Biochemist: The target is a 1-acyl-sn-glycerol-3-phosphate acyltransferase from Bacteroidota.

Target sequence: MLKLIGKLFLRLNGWTIADHTPKGIQDVKRCVIVAAPHTSNWDYPFAMSVFYALGVKVRFLAKDSLFKFPLGLIMKGSGGIPVYRSQRNNLVQTMIDLFASREELRLMIPAEGTRSFVREWKSGFYHVAYGAKVPIVLGFLDFKEKKGGFLNVYYPSGNYAKDLYEIQKLYSLIHPKNPDQYSLKDMKFD

Starting minibinder: MNEKELEPLMAELMIQLVEVVKKVEKDPDDPELLKELKRIMDELIEAVFPYPEVIAKRDGDDPF

The predicted pose of the binder on its target:
């Protein structure tokens, strides 16, 4: 049902899937998925539709308040994991521990906040991936080309500044729904 | 629209979505079914995400 819903959503909006991972996303069973660019709440249904259409099981953390009926049915069904107040002080370690307790986990972590006026990425996704010793899968949505999927698989080196630069360079060519709100809109890359 | 107004609208739209998807599965190229499906999907998304397209101020989450 969800796979068909995801395929129909993309078809009816004129979107196609582009999976540039070396062996396809299904072959990457343990990873952090970065979801960028993120400039609109509309990014959520498009991203979920890509995951459903591909049959890829993806988990994500969200505030516990989003799990109230009826939205909670969608959140739980889409792979949401509620984050409670007691967990917020140690979310990076909580997510590393999730990886340690599971053989397969694709954990989606937004790199950009919903706060478009901050021009820098949050580092949590990187520290989770490095600490859990898993690669970073670069998820993307391009609203100009009407494509969603994955740009590449990136293996953290331990040098956050260098790795972040390379990751952001790949995303700098992607067209978000709201370009004026994009964290990378004014950045230059070699 | 607030959460109290959202609950019955969401439940109705989800029921309609399941019913139309079942019909589309049997007749996947019927243009009237596809129109109905798109209407239901757009209404469901607008009911859940009524925000302007501007990214809202962060509400205290770290270290994502």
């Amino acid at each position: 049902m969800l796979k068909l819903i995801g395929k129909l959503f993309l078809r009816l909006n004129g979107w196609t899937i582009a999976d540039h991972t070396p062996k396809g996303i299904q072959d990457v069973k343990r990873c952090v998925i970065v979801a960028a660019p993120h400039t609109s709440n509309w990014d959520y249904p498009f991203a979920m539709s890509v995951f459903y259409a591909l049959g890829v099981k993806v988990r994500f953390l969200a505030k516990d308040s989003l799990f109230k009926f009826p939205l909670g049915l969608i959140m739980k069904g889409s792979g949401g994991i509620p984050v409670y107040r007691s967990q917020r002080n140690n979310l990076v370690q909580t997510m590393i521990d999730l990886f340690a307790s599971r053989e397969e986990l694709r954990l989606m972590i937004p790199a950009e906040g919903t706060r478009s006026f901050v021009r820098e990425w949050k580092s949590g996704f990187y520290h989770v991936a490095y600490g859990a010793k898993v690669p970073i899968v670069l998820g993307f949505l391009d609203f100009k080309e009407k494509k969603g999927g994955f740009l590449n698989v990136y293996y953290p080196s331990g040098n956050y500044a260098k790795d972040l630069y390379e990751i952001q360079k790949l995303y700098s060519l992607i067209h978000p729904k709201n370009p004026d709100q994009y964290s990378l809109k004014d950045m230059k890359f070699d | 629209m607030n959460e109290k107004e959202l609950e019955p609208l969401m439940a109705e739209l989800m029921i309609q979505l399941v019913e139309v998807v079942k019909k589309v599965e049997k007749d996947p190229d019927d243009p009237e079914l596809l129109k109905e499906l798109k209407r239901i999907m757009d209404e469901l998304i607008e009911a859940v995400f009524p925000y302007p397209e501007v990214i809202a101020k962060r509400d205290g989450d770290d270290p994502f």

Every structure and binding outcome here is predicted rather than measured.

What happens in the first trial, with Met10→Asn and Val24→Trp in the binder's first helix?

Structural biologist: It ranks worse, so the parent stays. Met10 lay against target Pro70 and Val24 against target Leu8, but the variant cannot be placed reliably. A shorter, polar asparagine or a bulky tryptophan may fit these nonpolar contacts poorly.

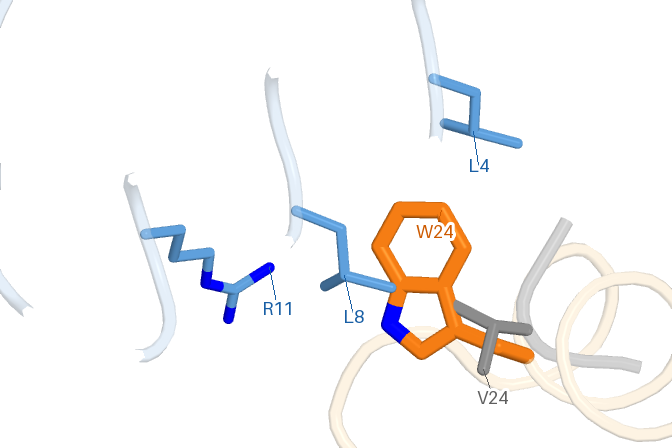
Val24→Trp near target Leu4, Leu8 and Arg11, with the old side chain gray, the new one orange and target residues blue. Here and below, any dashes link polar atoms that lie close in one sampled model; the description keeps to bonds found in a majority of the models.

Biochemist: What about Glu53→Gln and Arg58→Trp in the second helix?

Structural biologist: Predicted binding is about the same, and neither is kept. Both original residues only grazed the target. Gln53 hydrogen-bonds to target Asn41, and Trp58 meets target Lys63, Val83 and Leu91. However, the binder shifts and its Val48 leaves target Leu71, perhaps offsetting the gains.

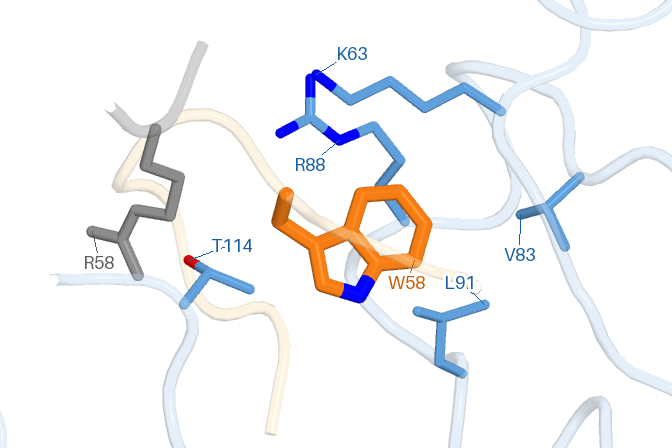
Arg58→Trp near target Lys63, Val83 and Leu91, with the old binder overlaid on the new pose.

Biochemist: And Glu7→Asp with Phe49→His?

Structural biologist: This variant is expected to be a weaker binder and is dropped. Glu7 rested on target Phe69 and Pro70, and Phe49 on target Asn41, Tyr44 and Pro45. No dependable pose remains. Aspartate's shorter reach or histidine's greater polarity could be responsible.

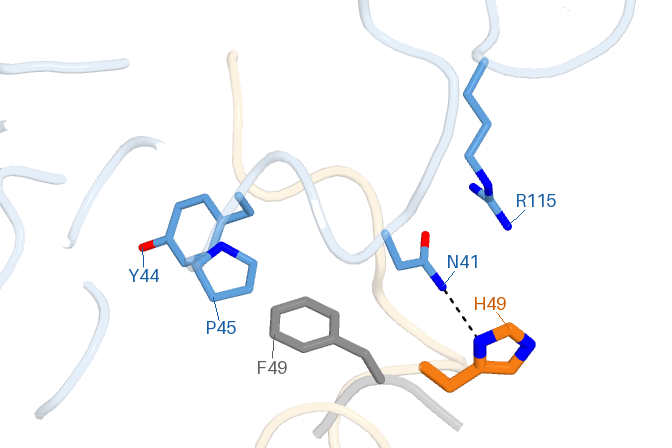
Phe49→His beside target Asn41, Tyr44 and Pro45.

Biochemist: How does Asp59→Gln fare with Phe64→Leu, at the binder's tail?

Structural biologist: It ranks about level, so the parent stands. Position 59 loses only a marginal contact with target Arg115. Leu64 keeps target Leu91 and Met95 but gives up Leu61 and Ile109, suggesting that a smaller hydrophobic residue suffices in this pose.

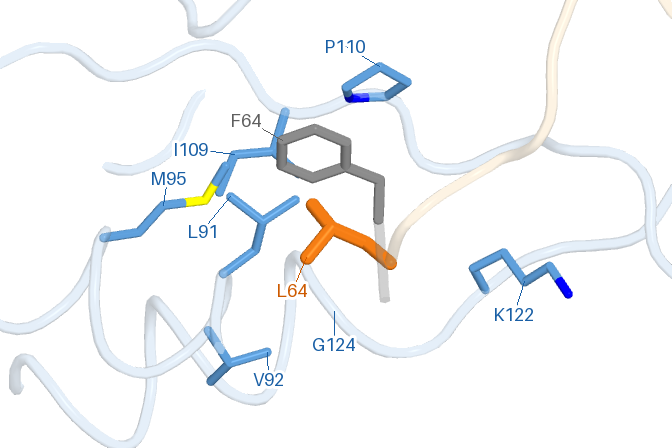
Phe64→Leu among target Leu91, Met95 and Ile109.

Biochemist: What do Glu7→Gln and Gly60→Asn do?

Structural biologist: Predicted binding hardly moves, and both are set aside. Despite a shift in pose, Gln7 touches target Phe69 and Pro70 as glutamate did, so that contact seems not to need a charge. Asn60 merely brushes target Arg115, where glycine had no lasting contact.

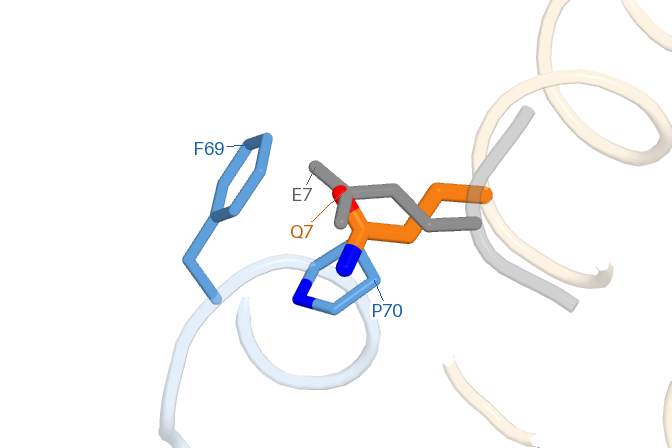
Glu7→Gln beside target Phe69 and Pro70.

Biochemist: Next are Glu19→Lys and Leu37→Ala, one in each helix.

Structural biologist: The pair is predicted to bind far better and becomes the parent. Position 19 has no stable target contact either way, while Ala37 only skims target Leu8 and Leu12, which leucine pressed against. Binder Leu17 gains target Ile5, Leu34 gains target Arg11, and Glu53 pairs with target Lys177, though some other contacts go. A smaller residue may let the helices settle differently, but the charge reversal could also matter.

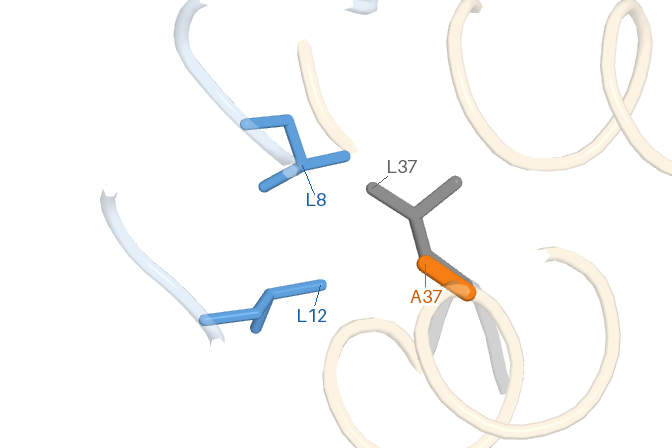
Leu37→Ala facing target Leu8 and Leu12.

Biochemist: What follows from Lys38→Asn and Phe49→Val, both in the second helix?

Structural biologist: Predicted binding is much weaker, and the parent stays. Lys38 hydrogen-bonded to target Asn13, and Phe49 lay on target Asn41 and Tyr44. The variant has no trustworthy placement. Both replacements are shorter and may fail to reach those partners.

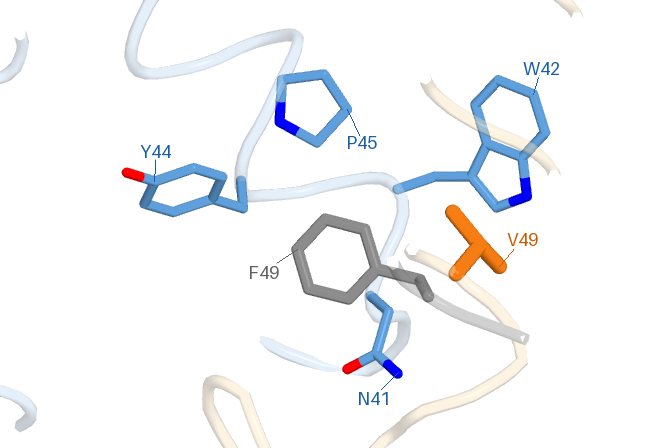
Phe49→Val near target Asn41, Trp42, Tyr44 and Pro45.

Biochemist: And the first-helix neighbors Met10→Gln and Ala11→Leu?

Structural biologist: They rank better and are carried forward. Met10 sat against target Ile74, whereas Gln10 only grazes target Pro70 and Leu71. Leu11 covers target Phe69 and Pro70, which alanine did not reach, and binder Met14 also gains Pro70. Burying this hydrophobic loop plausibly helps, although neither change is tested alone.

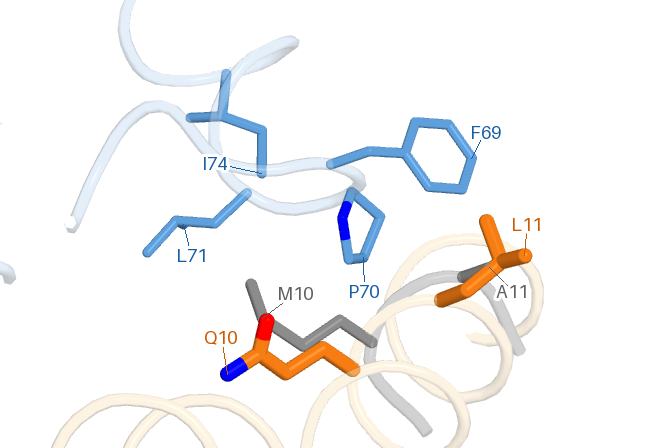
Met10→Gln and Ala11→Leu near target Phe69, Pro70, Leu71 and Ile74.

Biochemist: How about Asp59→Gln with Phe64→Met?

Structural biologist: The ranking is essentially unchanged, so neither is adopted. Gln59 makes firmer contact with target Thr114 than aspartate did. Met64 loses phenylalanine's hold on target Leu61, Leu91, Met95 and Ile109, which suggests that this tail contact contributes little here.

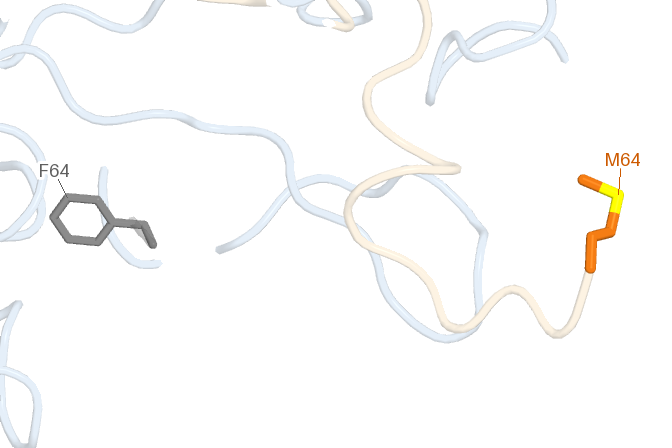
Phe64→Met, with the old binder overlaid on the new pose and no target residue close enough to draw.

Biochemist: What comes of Leu11→Met, Pro28→Trp and Met41→Val?

Structural biologist: The variant is far less likely to bind, by the model, and is discarded. Leu11 covered target Phe69 and Pro70, Pro28's backbone hydrogen-bonded to target Arg11, and Met41 met target Leu8 and Phe9. The pose is now uncertain. Removing proline may loosen the loop between the helices, and valine is short and less suited to a helix, but the causes cannot be separated.

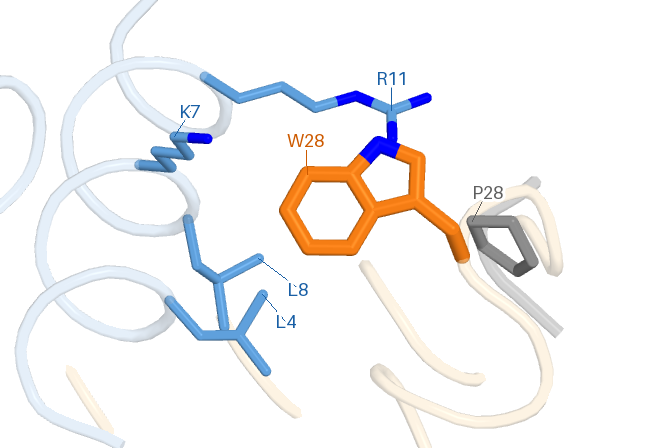
Pro28→Trp near target Leu4, Lys7, Leu8 and Arg11.

Biochemist: What if two acids grow longer, with Asp59→Glu and Asp62→Glu?

Structural biologist: Predicted binding stays similar, and the parent is retained. Position 59 remains on the fringe, near target Ser116. Glu62 loses aspartate's salt bridge to target Arg119 and just brushes target Thr114, so that bridge appears dispensable.

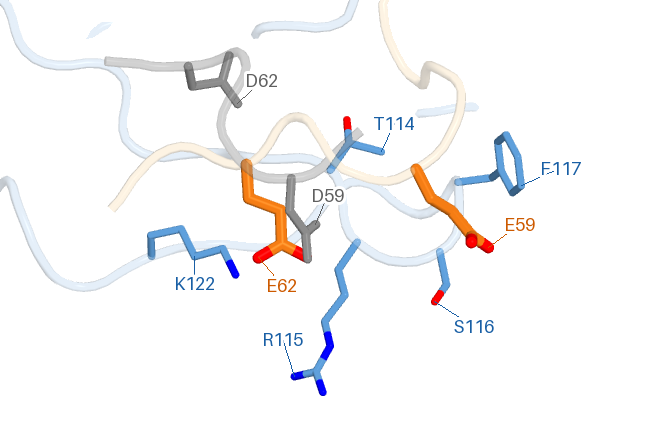
Asp59→Glu and Asp62→Glu near target Thr114, Ser116 and Phe117, with the old binder overlaid on the new pose.

Biochemist: And Lys38→Asn, Pro52→Ser and Ile55→Ser along the second helix?

Structural biologist: That ranks far worse and is not kept. Lys38 bonded to target Asn13, Pro52's backbone to target Ser40 and Asn41, and Ile55 leaned on target Arg119 and Gln181. No convincing pose emerges. Asn38 has now appeared in two large setbacks, though the serines also remove nonpolar surface.

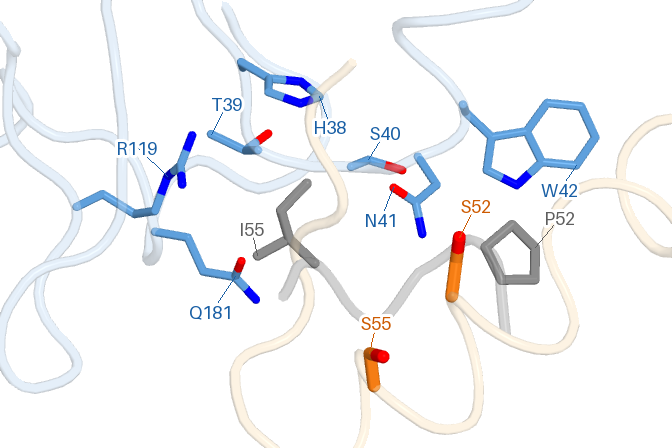
Pro52→Ser and Ile55→Ser near target Ser40, Asn41, Arg119 and Gln181, with the variant overlaid on the earlier pose.

Biochemist: What about Val24→Ile and Pro52→Ile?

Structural biologist: This is expected to be a stronger binder, and it becomes the parent. Ile24 touches target Leu8 more lightly than valine did, and Ile52 trades the backbone bonds to target Ser40 and Asn41 for glancing contact with Leu66 and Leu71. The binder shifts, pairing its Glu7 with target Lys68 and bringing its Phe49 onto target Trp42. The gain may come from this repositioning.

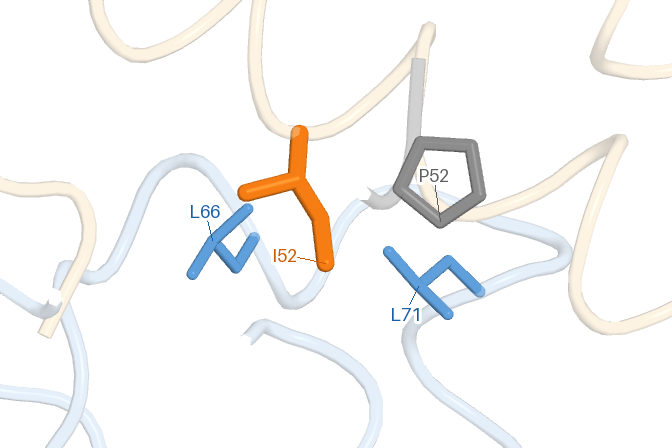
Pro52→Ile near target Leu66 and Leu71, with the old binder overlaid on the new pose.

Biochemist: How do Glu3→Ser, Glu7→Phe and Glu53→Lys fare?

Structural biologist: They are predicted to bind much worse, so the parent holds. Salt bridges vanish from Glu3 and Glu7 to target Lys68, and from Glu53 to target Arg115. Phe7 still touches target Pro70, but the pose moves and binder Leu11 and Met14 leave that loop. Removing three acids that face basic residues probably costs attraction.

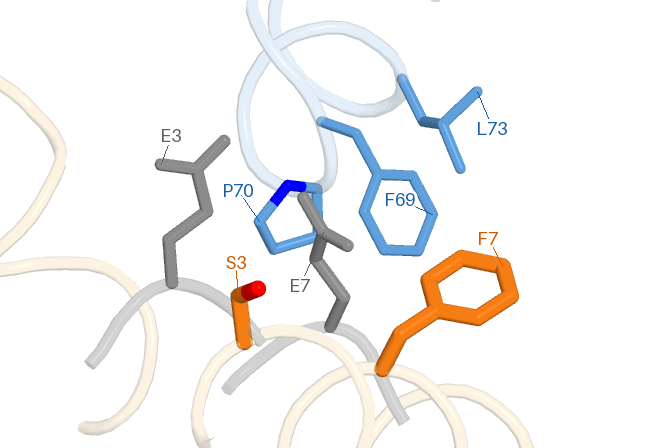
Glu3→Ser and Glu7→Phe near target Phe69, Pro70 and Leu73, with the old binder overlaid on the new pose.

Biochemist: And Lys38→Tyr with Phe64→Leu?

Structural biologist: Predicted binding is far weaker, and both are dropped. Tyr38 keeps target Leu12 but loses the hydrogen bond to Asn13. Phe64 had moved onto target Tyr44, Phe60, Ala62 and Leu66, whereas Leu64 meets only target Leu61 and Ala62. Binder Pro63 also loses its backbone bond to target Lys63. Leucine was tolerated earlier, so either the ring matters more in this pose or tyrosine fits badly.

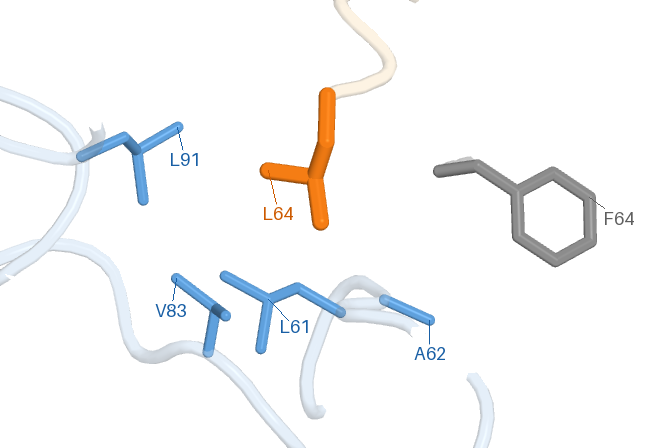
Phe64→Leu near target Leu61 and Ala62, with the old binder overlaid on the new pose.

Biochemist: What happens with Ile40→Val, Pro50→Ala and Asp62→Pro?

Structural biologist: The design is more likely to bind, by the model, and takes over as parent. Positions 40 and 50 make no persistent target contact before or after. Pro62 gives up a backbone bond to target Lys63 and contact with Thr114. Meanwhile binder Asp59 pairs with that lysine, and Glu46 meets target Trp42. Proline might stiffen the tail usefully, but the contacts do not single out a cause.

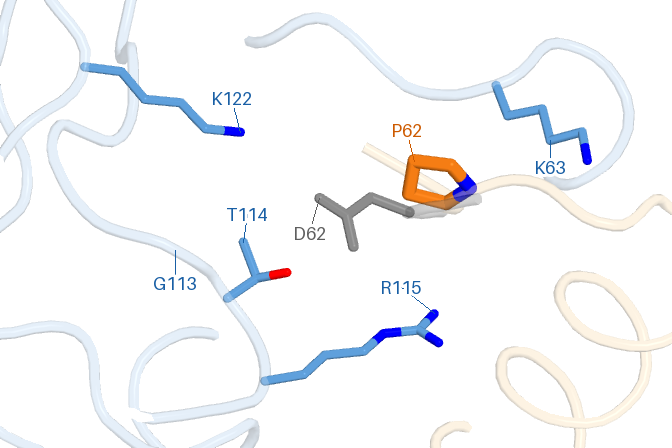
Asp62→Pro near target Lys63 and Thr114.

Biochemist: And Lys38→His with Met41→Tyr?

Structural biologist: They rank about the same, leaving the parent in place. His38 only grazes target Leu12 and Asn13, losing lysine's hydrogen bond. Tyr41 extends methionine's contacts from target Leu8 and Phe9 to Ile5 and Leu12, and hydrogen-bonds to the target backbone. Gain and loss may cancel.

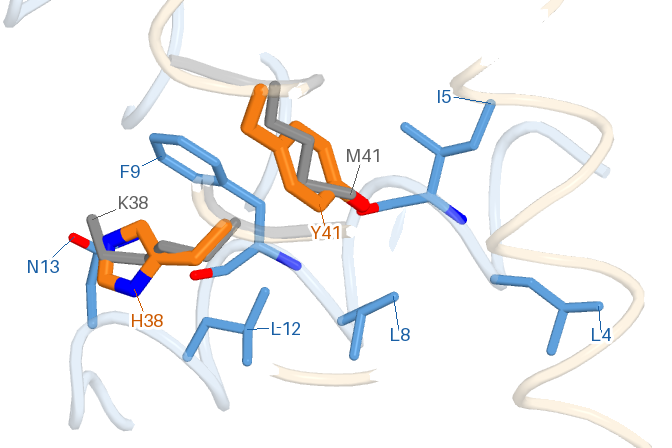
Lys38→His and Met41→Tyr near target Ile5, Leu8, Phe9, Leu12 and Asn13.

Biochemist: Which design is best overall?

Structural biologist: The one from the sixteenth trial, which ranks far better than the start and has a confidently predicted interface. It carries Met10→Gln, Ala11→Leu, Glu19→Lys, Val24→Ile, Leu37→Ala, Ile40→Val, Pro50→Ala, Pro52→Ile and Asp62→Pro.

Final sequence: MNEKELEPLQLELMIQLVKVVKKIEKDPDDPELLKEAKRVMDELIEAVFAYIEVIAKRDGDPPF

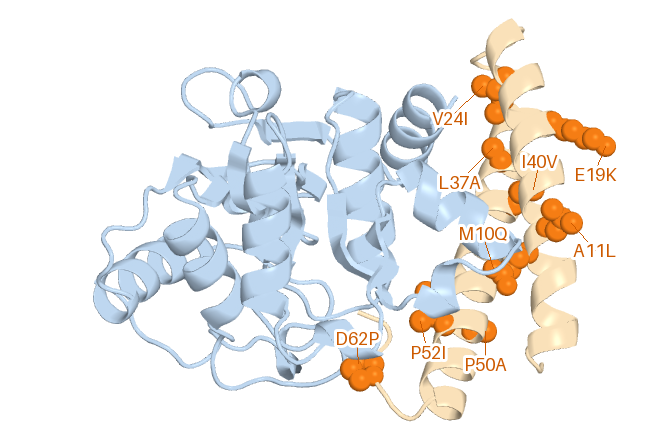
The final complex, with the target pale blue, the binder pale orange and side chains that differ from the start as orange spheres.

Biochemist: So what does this target want from a binder?

Structural biologist: The predictions favor hydrophobic coverage of three patches. Binder Val21, Leu34 and Met41 cover the target's first helix, with small Ala37 nearby. Binder Leu11, Met14, Leu44 and Val48 cover target Phe69, Pro70, Leu71 and Ile74. Binder Ile45 and aromatic Phe49 lie on target Trp42 and Pro45. At the tail, binder Phe64 rests on target Ala62 and Leu66.

Around these, the predictions favor acids facing basic residues: binder Glu7 with target Lys68, Asp29 with target Arg11, and Asp59 and Asp61 with target Lys63. Binder Lys38 supplies a long hydrogen-bond donor for target Asn13.

They argue against shrinking Phe49, putting asparagine at 38, or removing several of the binder's acids together, although each warning comes from combined changes. Extra contacts alone do not reliably improve the ranking, and several gains accompany changes that hardly touch the target.